# Minibinder design review: a heptose guanylyltransferase interface

The target is D-glycero-alpha-D-manno-heptose 1-phosphate guanylyltransferase.

Target sequence: MGVNMPRTAMVFAAGLGRRMRPLSESMPKPLLRVAGQPILDHVLDRLEACGVQQVVVNAHWRPDDIHAALAARRAAHRGPVTIEQPEPALLETGGSAAAALRAGQLGPGPFFLLNGDAMWLNGPVPALRRLAAAFDPERMDAMLLLGAMTRAVGEVGHGDFAVNAHGVPRRPRTGEITPYVFTGVQIVSPALFDGAPEGGFSMNRLWDRAMAAGRLGVIVHDSLWFHLSRPADIDAAERVLHSALNPDSDNDI

Starting binder sequence: MSEREELRRLISKLAGIDFSNDPMRVFKYEEDGSEYFLVIVRDKDGDFYAFIFELKNGKFYLVR

Predicted complex (target, then binder):
């Protein structure tokens, strides 16, 4: 029996990318290049590869640049189909996804939500397929792909979650360092948005509600992932990925 | 079979993808007395995969 893959997704490309300054002053963060193409193109290529047919891409900071990047993909006949969601005011991630859902552009089944700067290396099974296979809308409203700090490329902070022996996530306590960071990759059901606030809000609000109800799932990514927060993180990612193209360096670590 | 050839065979089997002629990099390292291998490969579509193995008693074991 095959995995029932989502047919729709949203990619968040509206953020200001303040910590990527000065790089983010001249272009949106998802358009910064890693391994020969914009991060946004890596994200869209991976969504297409797993069978996603329609992707909503929001825009706020430099929306003409996002438009041009998506138009270039369409001109090159690269899928998936994209729908632009211009946001004159920031809606944050939850507000943006709720708006796309109300517009009928996501669902009716589960859908992916990806940060526009999400970047990871696949293990034996692609991460998006792992999420879809593990997601059960009867038991959860959302499932997050968490990255272990020990598998991160780039500097990471104090962590976003701890996970107990039964796979149940919790938030860090004040001052606590926890071993897992949200990678920017998640699968959610439309039911997660029942009763969601109007206007702008963070997905954290819906995750916290789901977690309190025992309906937030997590899986830990089984390979390397990239924390792309600052310009030095781009350099670190390039060193890892560029080295993979040089077969003469078998003993470099 | 060389370590490189064996690792390429293992990752191809694990992923169900023929990586026979794809660029592959192998990083060897030690941690806490154990020997590890990080294997990174770029497939024909330009996508990247990475696998971590522990070498124990002459055999490679995938680290999850």
């Amino acid at each position: 029996m095959g995995v029932n893959m989502p047919r729709t997704a949203m990619v968040f490309a509206a953020g200001l990318g303040r910590r990527m300054r000065p790089l983010s002053e001249s272009m949106p963060k998802p358009l910064l290049r890693v391994a020969g193409q914009p991060i946004l193109d890596h994200v869209l290529d991976r969504l297409e590869a797993c069978g996603v047919q329609q992707v909503v891409v929001n825009a706020h900071w430099r929306p003409d640049d996002i438009h041009a990047a998506l138009a270039a993909r369409r001109a090159a006949h690269r899928g998936p189909v994209t729908i632009e969601q211009p946001e004159p005011a920031l809606l944050e991630t939850g507000g943006s996804a709720a708006a796309a859902l109300r517009a009928g552009q996501l669902g009716p089944g589960p859908f992916f939500l990806l940060n526009g700067d999400a970047m990871w290396l696949n293990g034996p099974v692609p991460a998006l397929r792992r999420l879809a296979a593990a997601f059960d809308p009867e038991r959860m409203d959302a499932m997050l792909l968490l990255g272990a700090m020990t598998r991160a490329v780039g500097e990471v902070g104090h962590g976003d979650f701890a996970v107990n022996a039964h796979g149940v996530p919790r938030r860090p306590r004040t001052g606590e360092i926890t071993p897992y960071v949200f990678t920017g990759v998640q699968i959610v059901s439309p039911a997660l948005f029942d009763g969601a606030p109007e206007g702008g809000f963070s997905m954290n609000r819906l995750w916290d509600r789901a977690m309190a109800a025992g309906r937030l799932g997590v899986i830990v990514h089984d390979s390397l992932w990239f924390h792309l927060s600052r310009p030095a993180d781009i350099d670190a990612a390039e060193r890892v990925l560029h080295s993979a193209l040089n077969p003469d360096s078998d003993n470099d670590i | 079979m060389s370590e490189r050839e064996e690792l390429r065979r293992l990752i191809s089997k694990l992923a169900g993808i023929d990586f026979s002629n794809d660029p592959m990099r192998v990083f060897k390292y030690e941690e806490d007395g154990s020997e590890y291998f990080l294997v990174i490969v770029r497939d024909k579509d330009g996508d990247f995969y990475a696998f971590i193995f522990e070498l124990k008693n002459g055999k490679f074991y995938l680290v999850r």

All structures and all effects on binding described here are computed, not measured.

## Helix 1, strand 1 and the binder's C-terminus

The first mutant makes the substitution L14I in binder helix 1, where Leu14 rests against target Pro124. It is predicted to be harmless but no help, so the starting design remains the parent sequence, the one on which mutants are built. Ile14 still meets Pro124, which seems to accept either aliphatic shape.

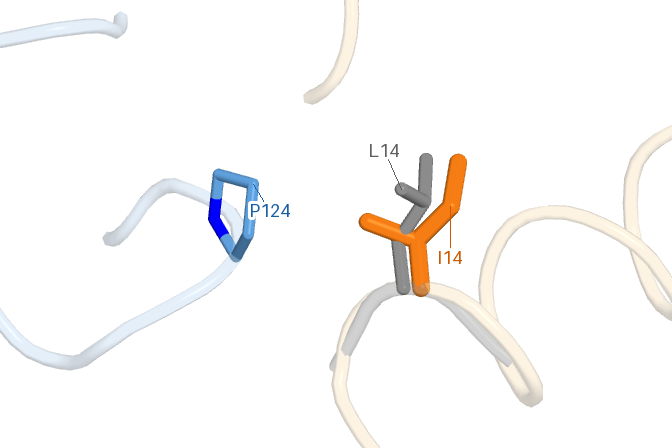
L14I beside target Pro124, with the old side chain gray, the new one orange and target residues blue. Throughout, dashed lines are the polar contacts of just the one model drawn; only those that persist from model to model count as bonds in the text.

P23N and R25K alter a loop proline that grazes target Ala244 and a strand 1 arginine that lies along the target's tail, hydrogen-bonding to the Ser243 backbone. The pair is predicted to be neutral and is dropped. Asn23 finds no stable partner, while Lys25 bonds to the backbone of target Asn246 and pairs with Asp252, probably a fair exchange of polar contacts.

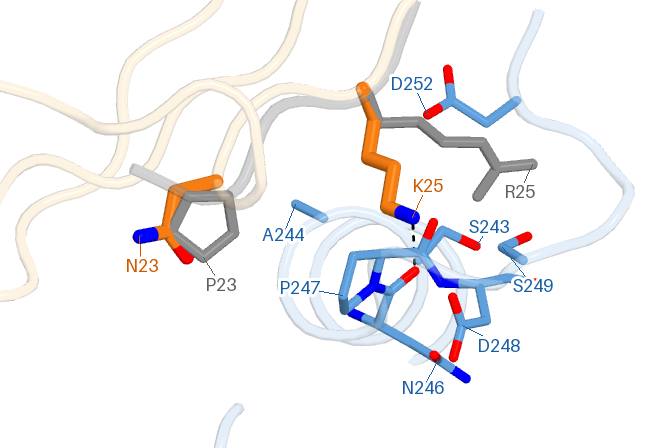
R25K and P23N near target Ser243, Ala244, Asn246 and Asp252.

Next come V26I, at a valine skimming target Asp250 and Asn251, and R64P, at the terminal arginine that forms a salt bridge with target Asp222 and a backbone hydrogen bond with Arg151. This mutant is predicted to be helpful and becomes the parent sequence. Ile26 reaches target Ile253, and Pro64 keeps the Arg151 bond without the salt bridge. Added nonpolar contact or a stiffer terminus could explain the gain.

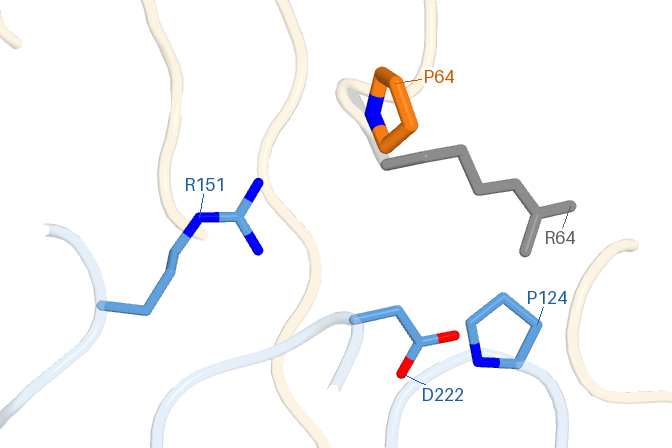
R64P with target Pro124, Arg151 and Asp222.

## Around target Pro124 and the target's tail

Y49L and F51W change two aromatics in binder strand 3: Tyr49 lies against target Asn122, and Phe51 covers Gly123 and Pro124. The combination is predicted to be very harmful and is rejected. The binder can no longer be placed reliably, so its new contacts are unknown. Losing one ring, enlarging the other, or both may spoil the strand's fit.

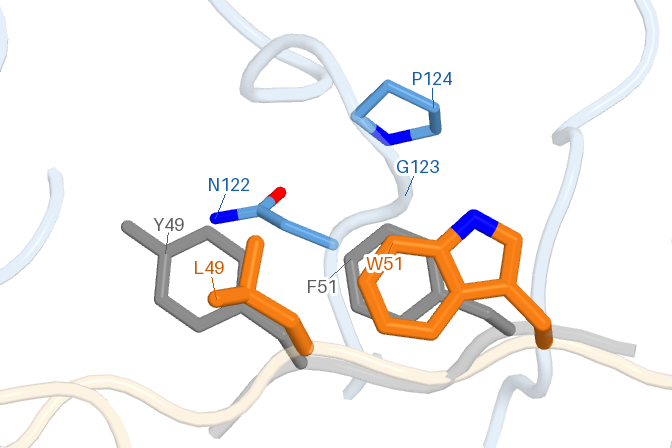
Y49L and F51W with target Asn122, Gly123 and Pro124.

In the A15T and R25K mutant, the original alanine only brushes target Pro124, while the arginine touches Ser243 and pairs with Asp252. Predicted binding is essentially unchanged, and the parent sequence stays. Thr15 meets Pro124 and Lys25 hydrogen-bonds to target Ser249, but binder Leu14 and Ile26 lose their contacts, so gains and losses may cancel.

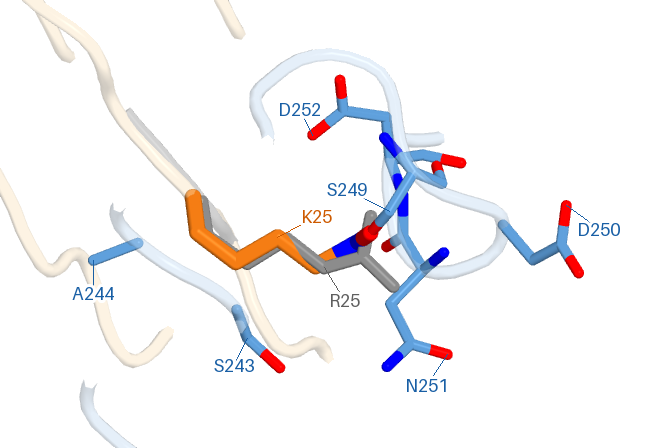
R25K among target Ser243, Ala244, Ser249, Asn251 and Asp252.

A15I replaces the same alanine near target Pro124, and D22Y replaces a loop aspartate with no lasting target contact. Together they are predicted to be harmful, and neither is kept. Both new side chains fail to engage, and binder strand 1 loses contact with target Ser243 and Ile253. The added bulk may shift the binder, though either substitution could be responsible.

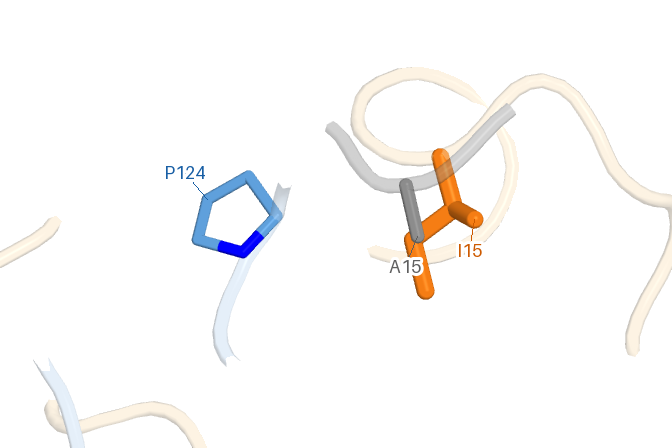
A15I next to target Pro124.

A15S is paired with P23N, changing residues that lightly touch target Pro124 and target Ala244 and Leu245, respectively. This mutant is also predicted to be harmful and is set aside. Ser15 remains marginal, Asn23 has no steady partner, and binder Leu14 leaves Pro124. New contacts form with the target's tail, however, so the cause is unclear.

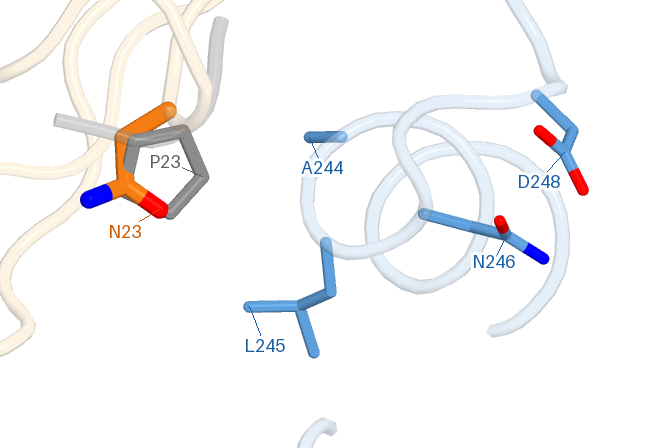
P23N near target Ala244, Leu245, Asn246 and Asp248.

E3K changes a helix glutamate that grazes target Ile253, while I26V reverts the isoleucine resting on that same residue. The prediction is that they are harmless, with no gain to carry forward. Lys3 and Val26 both contact Ile253. This hints that R64P mattered more than V26I earlier, although Lys3 could be compensating.

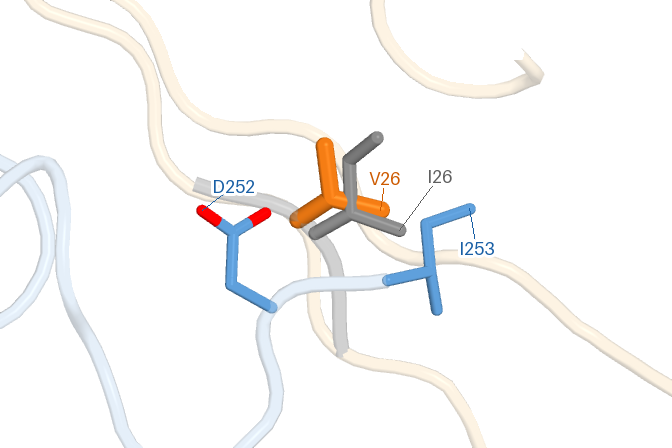
I26V beside target Asp252 and Ile253.

## The binder's sheet against target Leu121 to Pro124

D22E alters the unengaged loop aspartate, and F48W alters a central strand 3 residue. Phe48 nestles among target Ala35, Leu121, Leu241, Ala244 and Leu245, its backbone bonded to Arg46 and Asn122. Predicted to be helpful, both substitutions enter the parent sequence. Trp48 retains the leucines and the backbone bonds, binder Asp47 gains a hydrogen bond to target Asn122, and binder Arg4 pairs with target Asp250. Since Glu22 remains unengaged, a larger ring covering the hydrophobic patch is the likelier explanation, though it is not tested alone.

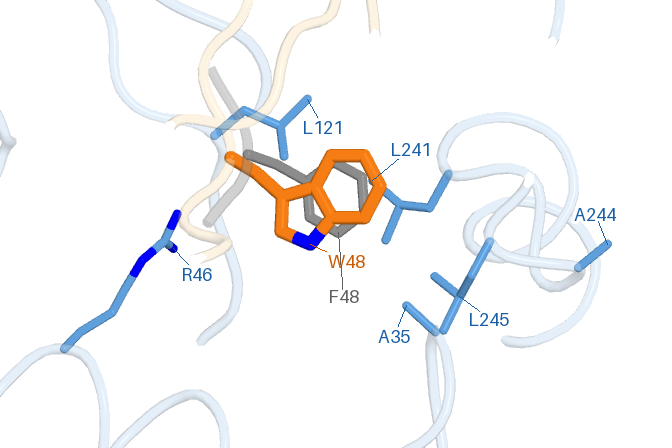
F48W among target Ala35, Arg46, Leu121, Leu241, Ala244 and Leu245.

I26A shortens an isoleucine now only skimming target Ile253, and F51I removes the ring over target Gly123 and Pro124. The result is predicted to be harmful and is discarded. Ile51 touches the same residues and Ala26 gains backbone bonds to the target's tail, but binder Ile40 and Ala50 lose target Leu121 and Leu224, respectively. A branched side chain may seat the sheet less well than a flat ring, though I26A could contribute.

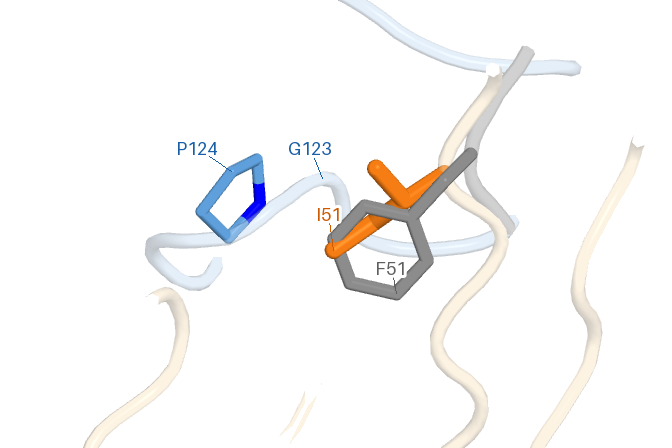
F51I over target Gly123 and Pro124.

W48I replaces the tryptophan on the target's leucine patch, while V63F replaces a valine whose backbone bonds to target Arg151. This mutant is predicted to be strongly harmful and goes no further. Phe63 keeps its bond and leans on Arg151, but Ile48 loses target Leu241, Leu245 and the backbone bonds to Arg46 and Asn122. This suggests that a large ring at position 48 also holds the strand in place.

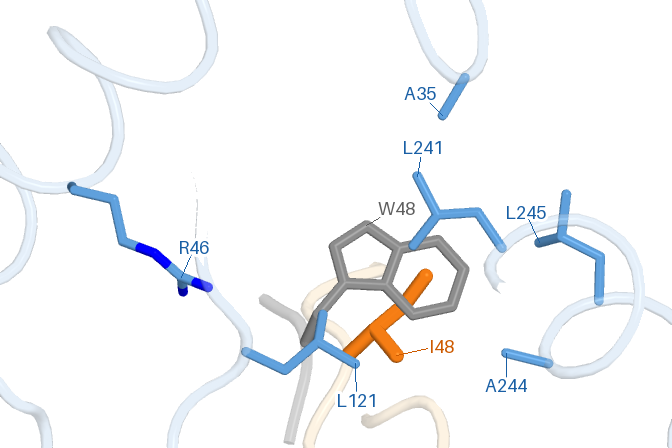
W48I with target Arg46, Leu121, Leu241, Ala244 and Leu245.

K13E reverses a helix charge that has no steady target partner, and I40V trims a strand 2 residue touching target Leu121. They are predicted to be harmless, leaving the parent sequence as it is. Glu13 stays uninvolved and Val40 still reaches Leu121, so the missing methyl group seems dispensable.

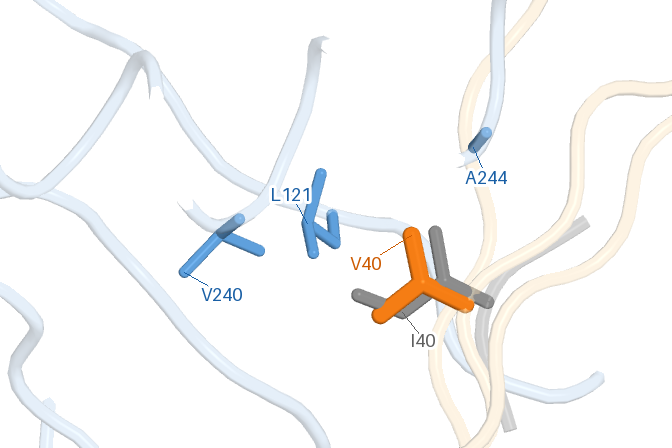
I40V near target Leu121, Val240 and Ala244.

The single substitution L62W changes a strand 4 leucine that scarcely reaches target Pro124. It is predicted to be helpful and joins the parent sequence. Trp62 lies against both Pro124 and target Asp222, although binder Ala50 loses target Leu224. The broad indole probably covers surface that leucine cannot span.

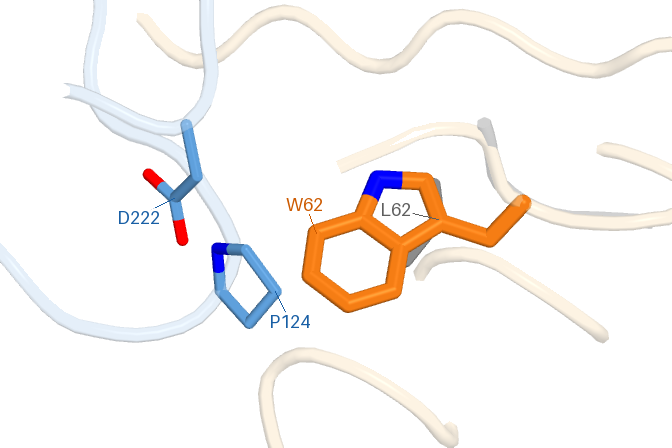
L62W with target Pro124 and Asp222.

E3K and I40V are now combined, at residues that respectively graze target Ile253 and contact target Leu121 and Val240. The predicted effect is neutral, and neither is retained. Lys3 settles on Ile253 and Val40 shifts to target Ala244, apparently an equivalent arrangement.

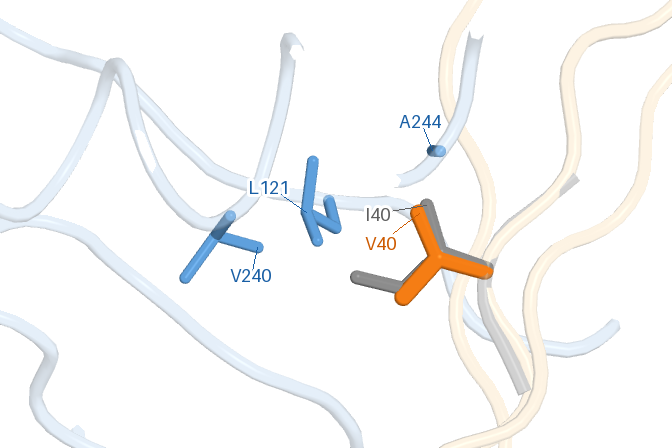
I40V among target Leu121, Val240 and Ala244.

## The rim of the interface

R25K alone replaces an arginine that now only brushes target Arg239 to His242 and Asp250. It is predicted to be harmless but is not adopted. Lys25 touches target Ala244 and Asn251. Its partners vary between mutants, suggesting a loosely held part of the interface.

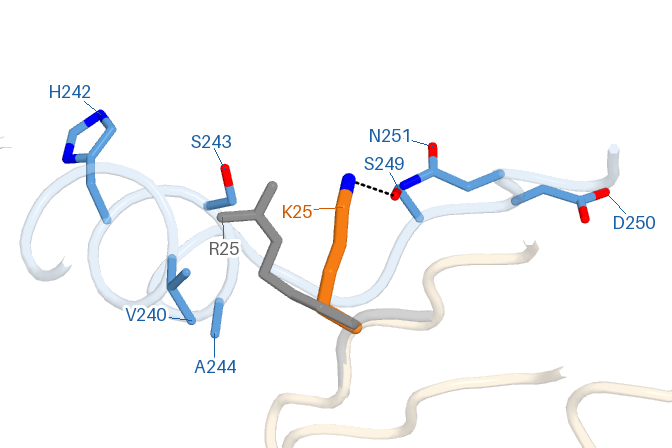
R25K near target Val240, His242, Ala244, Asp250 and Asn251.

S20K, at a loop serine without a stable target contact, accompanies R25K at that same lightly engaged arginine. Predicted binding holds level, and the parent sequence stands. Lys25 meets target Ala244, while Lys20 finds no partner, which may be why its charge adds nothing.

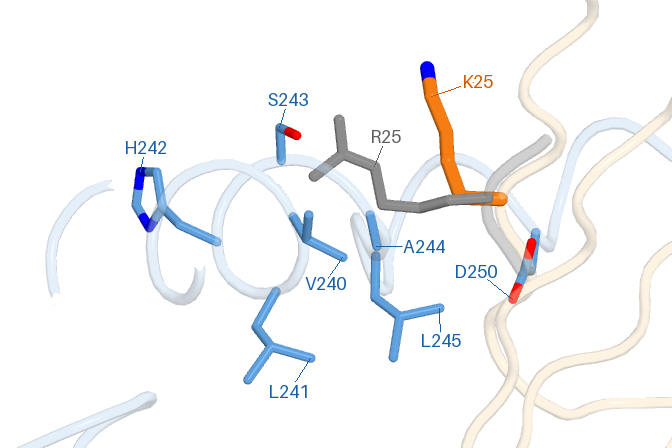
R25K beside target Val240 to Leu245 and Asp250.

A15S by itself adds a hydroxyl to the helix alanine, which here rests on target Pro124. The substitution is predicted to be harmless and is not kept. Ser15 preserves the contact, so the earlier harm with P23N may depend on that pairing or on the earlier parent sequence.

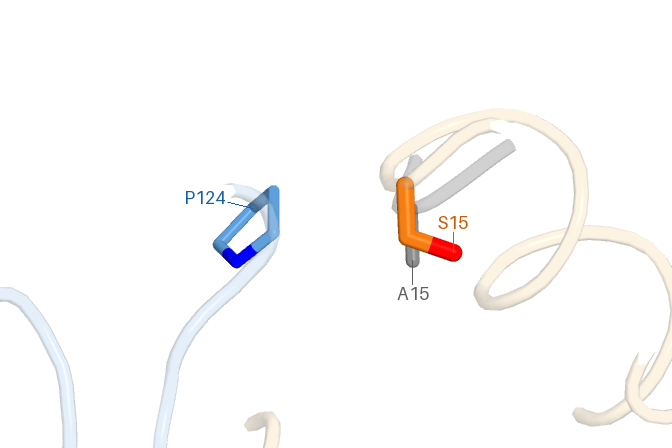
A15S beside target Pro124.

S34K changes a strand 2 serine that makes no lasting contact with the target. It is predicted to be neutral and is left out. Lys34 is likewise unengaged, probably too distant to matter.

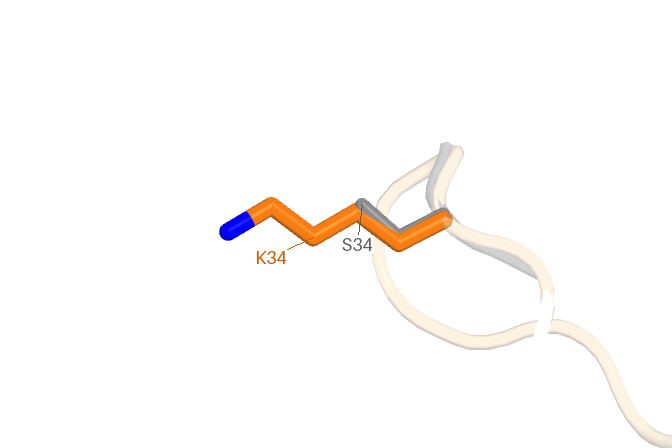
S34K, with no target residue close enough to show.

## The interface as a whole

The best design carries D22E, V26I, F48W, L62W and R64P. It is predicted to bind far better than the starting design, with a confidently modelled interface.

Final binder sequence: MSEREELRRLISKLAGIDFSNEPMRIFKYEEDGSEYFLVIVRDKDGDWYAFIFELKNGKFYWVP

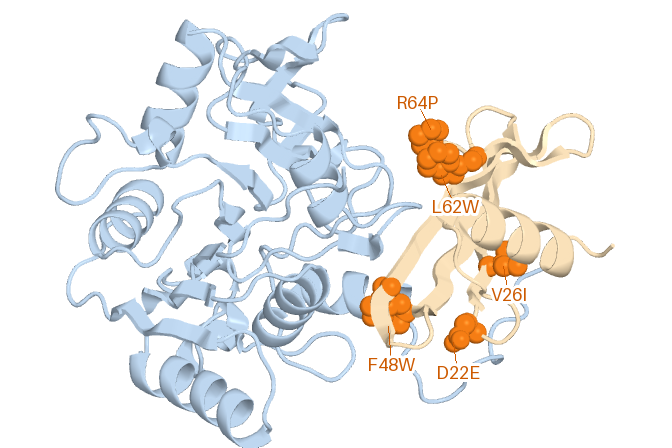
The final complex, with the target pale blue, the binder pale orange and side chains that differ from the start as orange spheres.

The predictions favor a binder strand paired with the backbone of target Asn122 through positions 48 and 50, with binder Asp47 forming a salt bridge to target Arg46. Position 48 suits a large aromatic, with tryptophan in the best design facing target Leu121 and Leu241. Binder Leu38 and either isoleucine or valine at position 40 add nonpolar support.

Around target Pro124, the favored binder residues are Phe51 and Trp62, the latter being the only gain isolated by a single substitution. An aliphatic residue at position 14 and a small one at 15 complete that patch. The binder's C-terminus holds target Arg151 through its backbone and does not appear to need a salt bridge to Asp222.

The predictions argue against replacing the strand 3 aromatics at positions 48, 49 and 51 with aliphatic residues, and against changing Ala15 together with loop position 22 or 23, although all of this evidence comes from double mutants. Lysines at binder positions 3, 20, 25 and 34 are tolerated but bring no predicted gain in binding.